Editing a minibinder against ribosomal protein eL30

A tyrosine sits in a loop of large ribosomal subunit protein eL30, beside a nonpolar surface of leucine, isoleucine and valine with charged residues around its rim. This surface was the target of a 64-residue minibinder with two helices. All structures and binding outcomes described here were computed, and none was measured.

Target sequence: MVAAKKTKKSLESINSRLQLVMKSGKYVLGYKQTLKMIRQGKAKLVILANNCPALRKSEIEYYAMLAKTGVHHYSGNNIELGTACGKYYRVCTLAIIDPGDSDIIRSMPEQTGEK

Starting binder: GPSPEERQLILIIVALETLKEIRRRDPGGRSPEKVRRFIRELDDLIRDAREELARARAERAANQ

Predicted structure:
């Protein structure tokens, strides 16, 4: 068949599937929106870049503790986190609100009677 | 330390594991079968990511 590399599992492919799953759900980027979602009890996971300023990190950790929101300290910097989110700008913090639904990404195929 | 590829794969795995747990704790009115399918698809992605992480770690160790 045409693509001998069709079965390869690569970081790009895996990251693309993660982004599709997240796109069907809800997330916010940035310190202000992340903190807002934590305080409203809507944030399910918060991810912090390794160069998140110490004061912001401490504040997010405090409110996340009160809201029982998980915090992941990503070992990459805000450029790497931005790239992982599919953005061309730096992302210091992000919050996942709703994990989405991978079935939505797959979409029901058109019925064969329609072509 | 871990390479940029390894760091990104670790992030992906953490995110996917967390999405799984959130859906398990809160199905949101979805059928049990729909939830199981979602979990299964995330598990497949996690497996792929873990395999790629192992390859990246082995390559880094071989180059040191």
């Amino acid at each position: 068949m045409v693509a001998a590399k069709k079965t390869k599992k690569s970081l790009e492919s895996i990251n693309s599937r993660l982004q599709l799953v997240m796109k069907s759900g809800k997330y916010v980027l940035g310190y202000k929106q992340t903190l807002k979602m934590i305080r409203q009890g809507k944030a399910k996971l918060v991810i912090l870049a390794n160069n998140c300023p110490a004061l912001r990190k401490s504040e997010i950790e405090y409110y996340a503790m009160l809201a029982k929101t998980g915090v992941h300290h990503y070992s990459g910097n805000n450029i790497e986190l931005g790239t992982a989110c599919g953005k061309y700008y730096r992302v210091c913090t992000l919050a996942i609100i709703d994990p989405g639904d991978s079935d939505i990404i797959r979409s029901m195929p058109e019925q064969t009677g329609e072509k | 330390g871990p390479s940029p590829e390894e760091r990104q794969l670790i992030l992906i795995i953490v995110a996917l594991e967390t999405l799984k747990e959130i859906r398990r704790r809160d199905p949101g009115g979805r059928s049990p079968e729909k939830v199981r399918r979602f979990i299964r698809e995330l598990d497949d992605l996690i497996r792929d990511a873990r395999e790629e992480l192992a390859r990246a770690r082995a390559e880094r160790a071989a180059n040191q």

A script chose the edits, applying each trial to the best design so far, called the parent.

Trial 1 combined I12->M and E41->W. Binder I12, in the first helix, lay against target I14 and L18, while E41, in the second, formed a salt bridge with target R106. With these edits, predicted binding suffered. The variant had no reliable placement on the target, perhaps because it lost both a branched nonpolar contact and a charge pair.

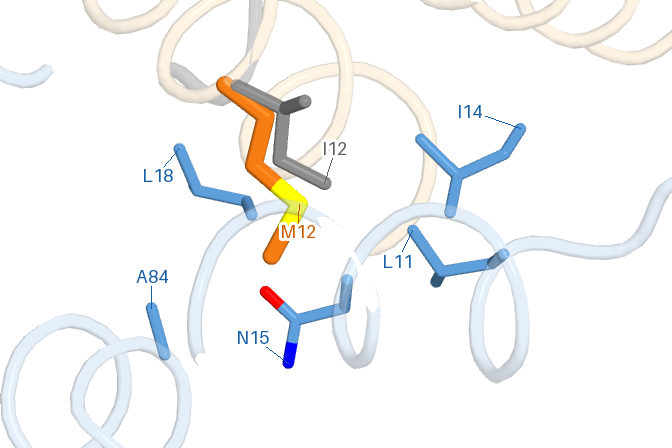
I12->M overlaid on the parent's pose near target I14 and L18, with the old side chain gray, the new one orange and target residues blue. Here and below, any dashes link polar atoms that lie close in one sampled model; the text counts only contacts that most of the models share.

Trial 2 made L16->Y and L42->I, replacing leucines that touched target L18 and V21, respectively. The variant's predicted affinity decreased. No dependable bound arrangement emerged. A bulky tyrosine may have crowded the interface, or isoleucine's branching near the backbone may have disturbed the second helix.

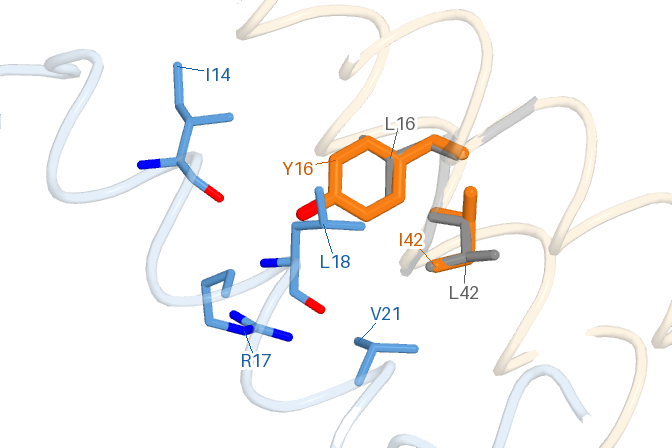
L16->Y and L42->I overlaid on the parent's pose near target L18 and V21.

Trial 3 made Q8->E in the first helix, where the glutamine grazed target L11, N15, Y74 and A84. After this edit, modelled affinity was lower, and the binder's position became uncertain. The two side chains are similar in shape, so the likely cost was placing a charge beside a largely nonpolar patch.

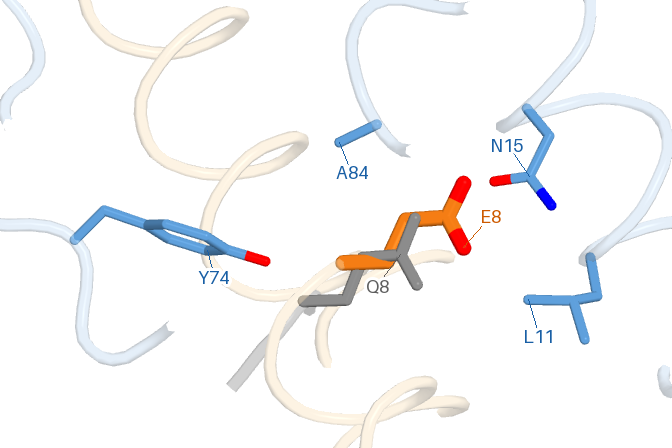
Q8->E beside target L11, N15, Y74 and A84.

Trial 4 paired R23->M with L45->F. Binder R23, late in the first helix, rested on target P99 and hydrogen-bonded to the backbone of target G100, while binder L45, in the second, touched target R17. Given these edits, the variant was expected to roughly equal the parent, which was retained. In a shifted pose, M23 still met target P99, and F45 covered target I14, R17 and L18. Binder R30 and D48 gained salt bridges to target D98 and R17, respectively. These gains may have offset the lost hydrogen bond.

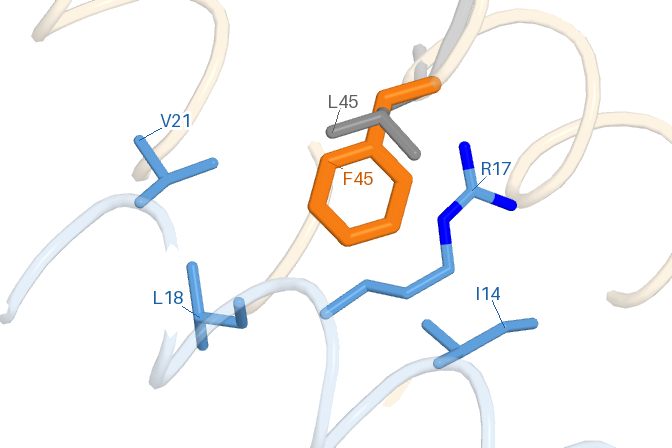
L45->F among target I14, R17, L18 and V21.

Trial 5 made L11->V and L19->Y in the first helix. Binder L11 nestled among target I47, Y74 and L81, and binder L19 touched target V21 and P99. The predicted interaction suffered, leaving no trustworthy pose. Valine may have been too short for its pocket, or tyrosine too bulky for its site.

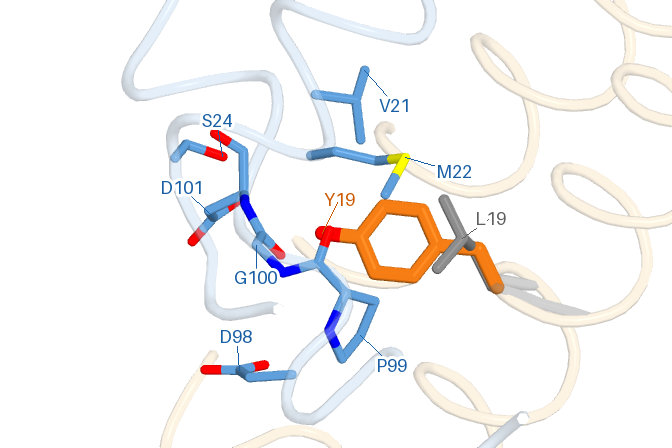
L19->Y overlaid on the parent's pose near target V21 and P99.

Trial 6 combined R23->A with K34->S. Binder R23 held the target loop at P99 and G100, and K34, in the second helix, paired with target D101. For the modelled complex, the change reduced affinity. The binder found no clear position, plausibly because neither short side chain could reach that loop.

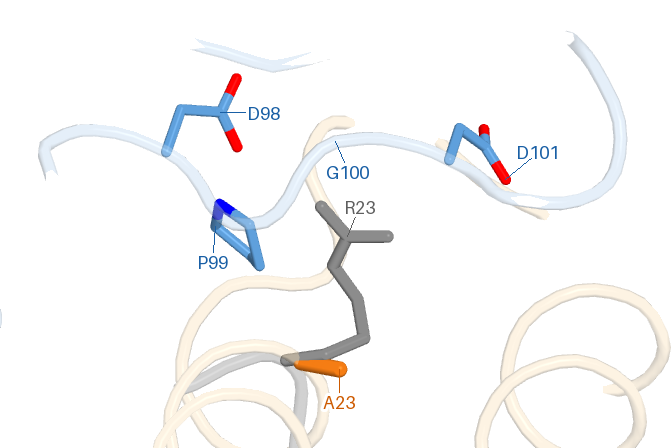
R23->A overlaid on the parent's pose beside target residues D98 to D101.

Trial 7 made R30->T and A49->S. R30, in the binder's loop, formed a salt bridge with target D101, and A49, in its second helix, touched target I14. Predicted binding was essentially unaffected, and the parent stayed. The binder moved, T30 made no lasting contact, and S49 hydrogen-bonded to target R17. Either the salt bridge mattered little or new contacts, including binder Q8 against target I14, compensated.

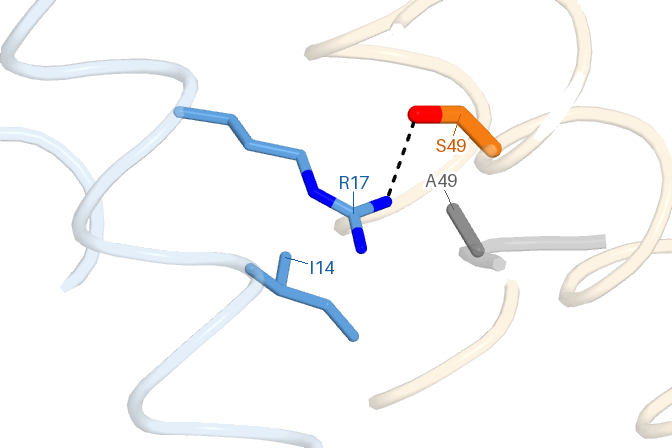
A49->S beside target I14 and R17.

Trial 8 made F38->Y and A49->Q in the second helix, at residues touching target V21 and I14, respectively. The variant's computed affinity decreased. With no reliable pose, contacts could not explain why, although both edits brought polar groups to nonpolar partners.

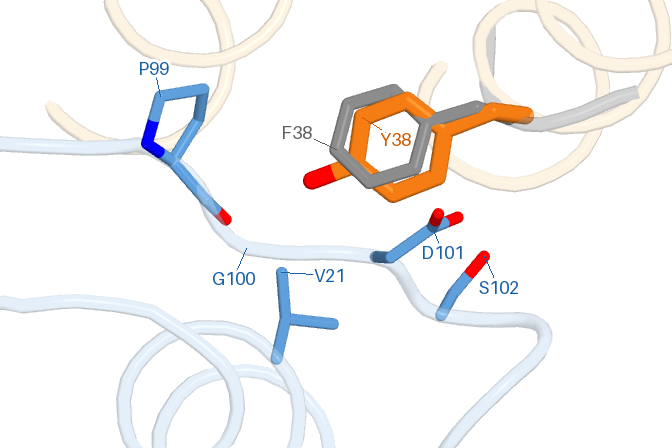
F38->Y overlaid on the parent's pose near target V21 and P99.

Trial 9 combined R23->V, at the contact with target P99 and G100, and A49->M, opposite target I14. After these edits, predicted affinity was lower. The bound arrangement was unresolved. Valine has little reach and suits helices poorly, while methionine may have needed more room than alanine left.

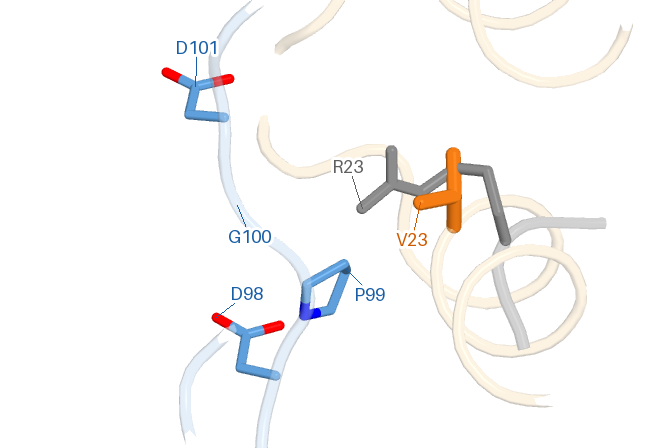
R23->V beside target P99 and G100.

Trial 10 brought R23->A and E41->W together, replacing the partners of target G100 and R106. Given this pair, the variant was expected to fall short of the parent. It could not be placed with confidence, possibly because a hydrogen bond and a salt bridge were removed at once.

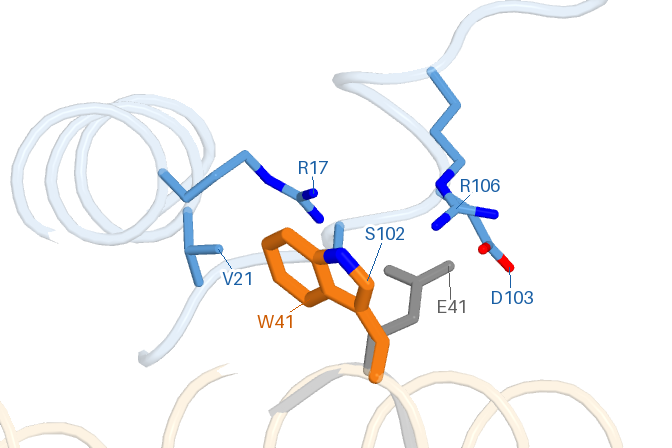
E41->W overlaid on the parent's pose near target D103 and R106.

Trial 11 made R23->Q alone, again at the contact with target P99 and G100. The modelled interaction suffered, and no convincing pose remained. This parent seemed to need a long side chain against target P99, which methionine had supplied in trial 4, albeit alongside another edit.

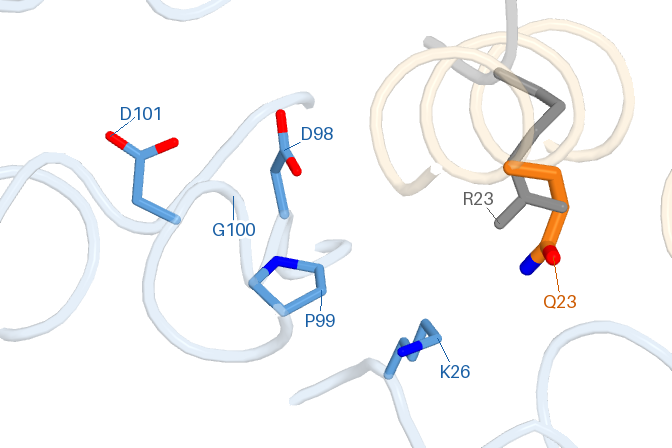
R23->Q near target K26, P99 and G100.

Trial 12 made Q8->L and I12->L. Binder Q8 only brushed target L11, N15, Y74 and A84, while I12 lay on target I14 and L18. For the modelled complex, the change enhanced affinity, and the variant became the parent. The binder repositioned, with L8 against target L11, I14 and L18, and L12 against target R17 and L18. Binder P4 also reached target L11, and binder E5 hydrogen-bonded to target S10. Leucine at position 8 probably suited the nonpolar target helix better than glutamine or glutamate, though neither edit was tested alone.

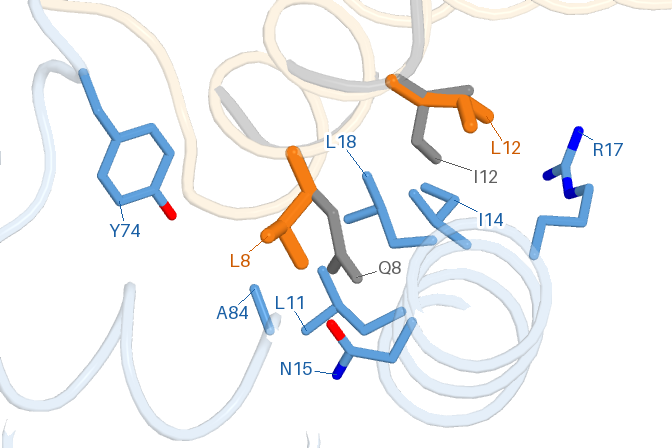
Q8->L and I12->L near target L11, I14, R17 and L18, with the old binder overlaid on the new pose.

Trial 13 made F38->Y alone. In this parent, F38 only skimmed target P99, G100 and S102. Predicted binding was about unchanged, and the edit was not kept. Y38 remained marginal beside target P99 and S102, so its hydroxyl probably had little to gain or disrupt.

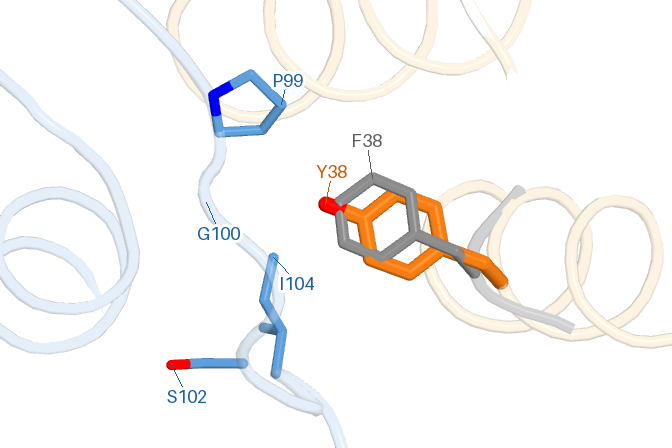
F38->Y near target P99, G100 and S102.

Trial 14 made I10->E and L16->A, at first-helix residues in glancing contact with target H72 and V21, respectively. The variant's predicted affinity increased greatly, and both edits were carried forward. E10 still scarcely met target H72, but A16 sat against target V21. As the pose shifted, binder L12 gained target V21, and L19 moved from target P99 to S24 and G25. Binder R23 lost its bond to target G100. The small alanine may have let the helix settle closer, consistent with the setback involving tyrosine there, but a contribution from E10 could not be excluded.

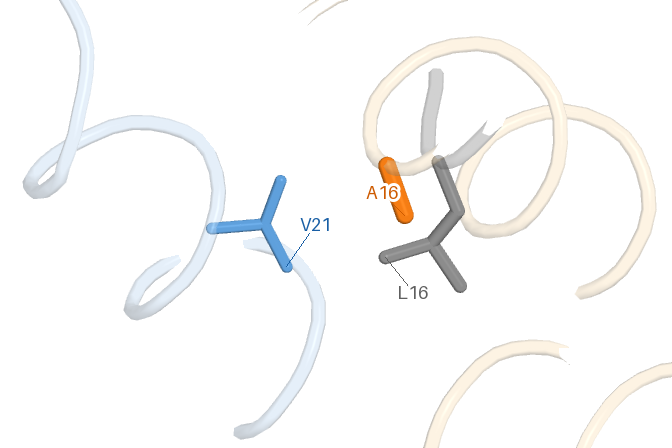
L16->A facing target V21.

Trial 15 made E5->I near the binder's amino terminus, where the glutamate hydrogen-bonded to target S10 and touched target I14. After the edit, computed affinity was lower. I5 lay against target T7, S10 and L11, but this packing apparently did not repay the loss of a hydrogen bond.

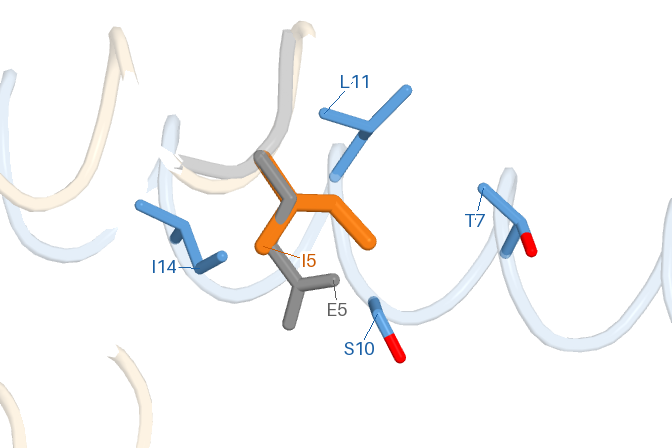
E5->I among target T7, S10, L11 and I14.

Trial 16 combined R7->K and L12->A. Binder R7 lay along target Y74 and S75 and paired with target E80, while L12 touched target R17, L18 and V21. Given these edits, the variant was expected to fall far short of the parent. K7 preserved the packing and salt bridge, whereas A12 hardly reached target L18. The binder shifted, losing contacts at P4 and E5. The missing leucine bulk was the likelier cause, although it was not isolated.

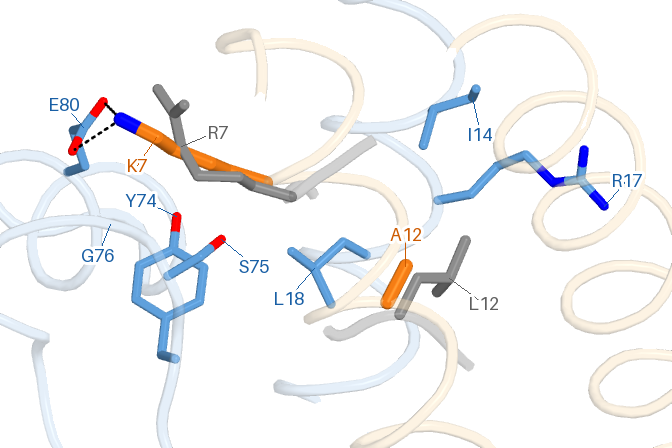
R7->K and L12->A with target R17, L18, Y74, S75 and E80.

Trial 17 made L19->M, where the leucine rested on target V21, S24 and G25. The predicted interaction benefited, and the variant became the parent. M19 kept target G25 and exchanged the other contacts for target M22 and I96. Its flexible, unbranched chain probably reached between the target's helix and strand more easily than leucine or a rigid ring could.

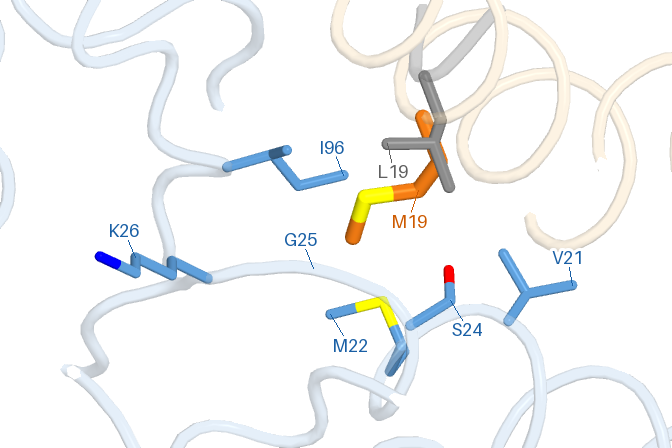
L19->M among target V21, M22, S24, G25 and I96.

Trial 18 made F38->L, at a ring that now leaned on target S24. For the modelled complex, this was an affinity-reducing change. L38 had no persistent contact with the target, suggesting that leucine was too short to span the gap from the second helix.

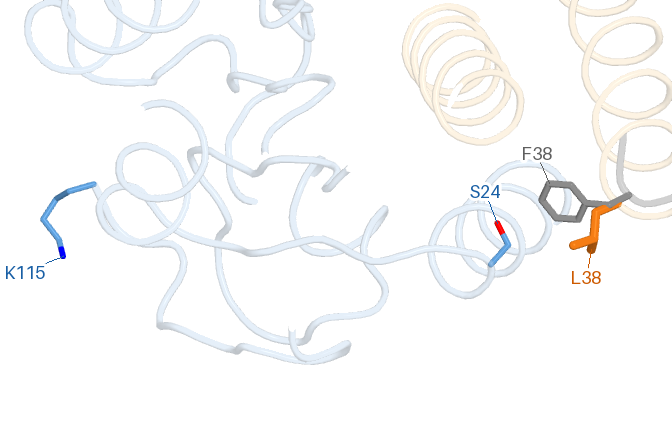
F38->L with target S24 and K115.

Trial 19 made L11->F and R25->Y. Binder L11 sat among target L18, I47 and Y74, and R25, late in the first helix, formed a salt bridge with target D98. With these edits, predicted binding suffered. F11 kept its neighbors and added target L81 and A84, while Y25 made no stable contact. The lost charge pair may have outweighed the added packing, or the ring may have crowded the pocket.

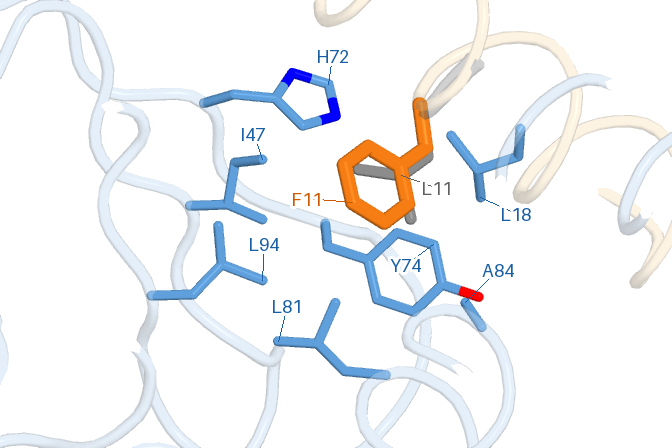
L11->F among target L18, I47, Y74, L81 and A84.

The best design came from trial 17 and carried Q8->L, I10->E, I12->L, L16->A and L19->M. It was predicted to bind far better than the starting binder, with a confidently modelled interface.

Final binder: GPSPEERLLELLIVAAETMKEIRRRDPGGRSPEKVRRFIRELDDLIRDAREELARARAERAANQ

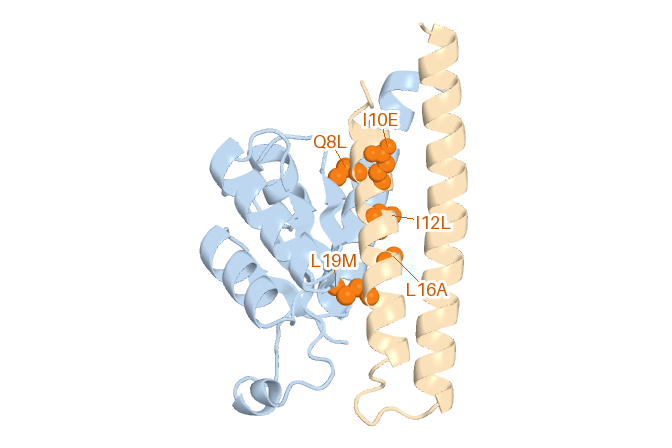
The final complex, with the target pale blue, the binder pale orange and side chains that differ from the start as orange spheres.

Overall, the predictions favored a nonpolar face on the binder's first helix, sized to fit the target. Leucines at 8, 11 and 12 covered target I14, L18, I47 and Y74, a small alanine at 16 faced target V21, and a flexible methionine at 19 reached target M22 and I96. The second helix contributed an aromatic ring at 38 against target S24. Polar contacts lined the rim, joining binder E5 to target S10, R7 to target E80, R23 to the backbone of target S24, and R25 to target D98.

Single edits indicated that the predictions disfavored a negative charge at binder position 8, isoleucine at 5, leucine at 38 and, in the starting pose, glutamine at 23. Paired edits argued less directly against shrinking position 12, enlarging 16, resizing 11 or removing the positive charge at 25.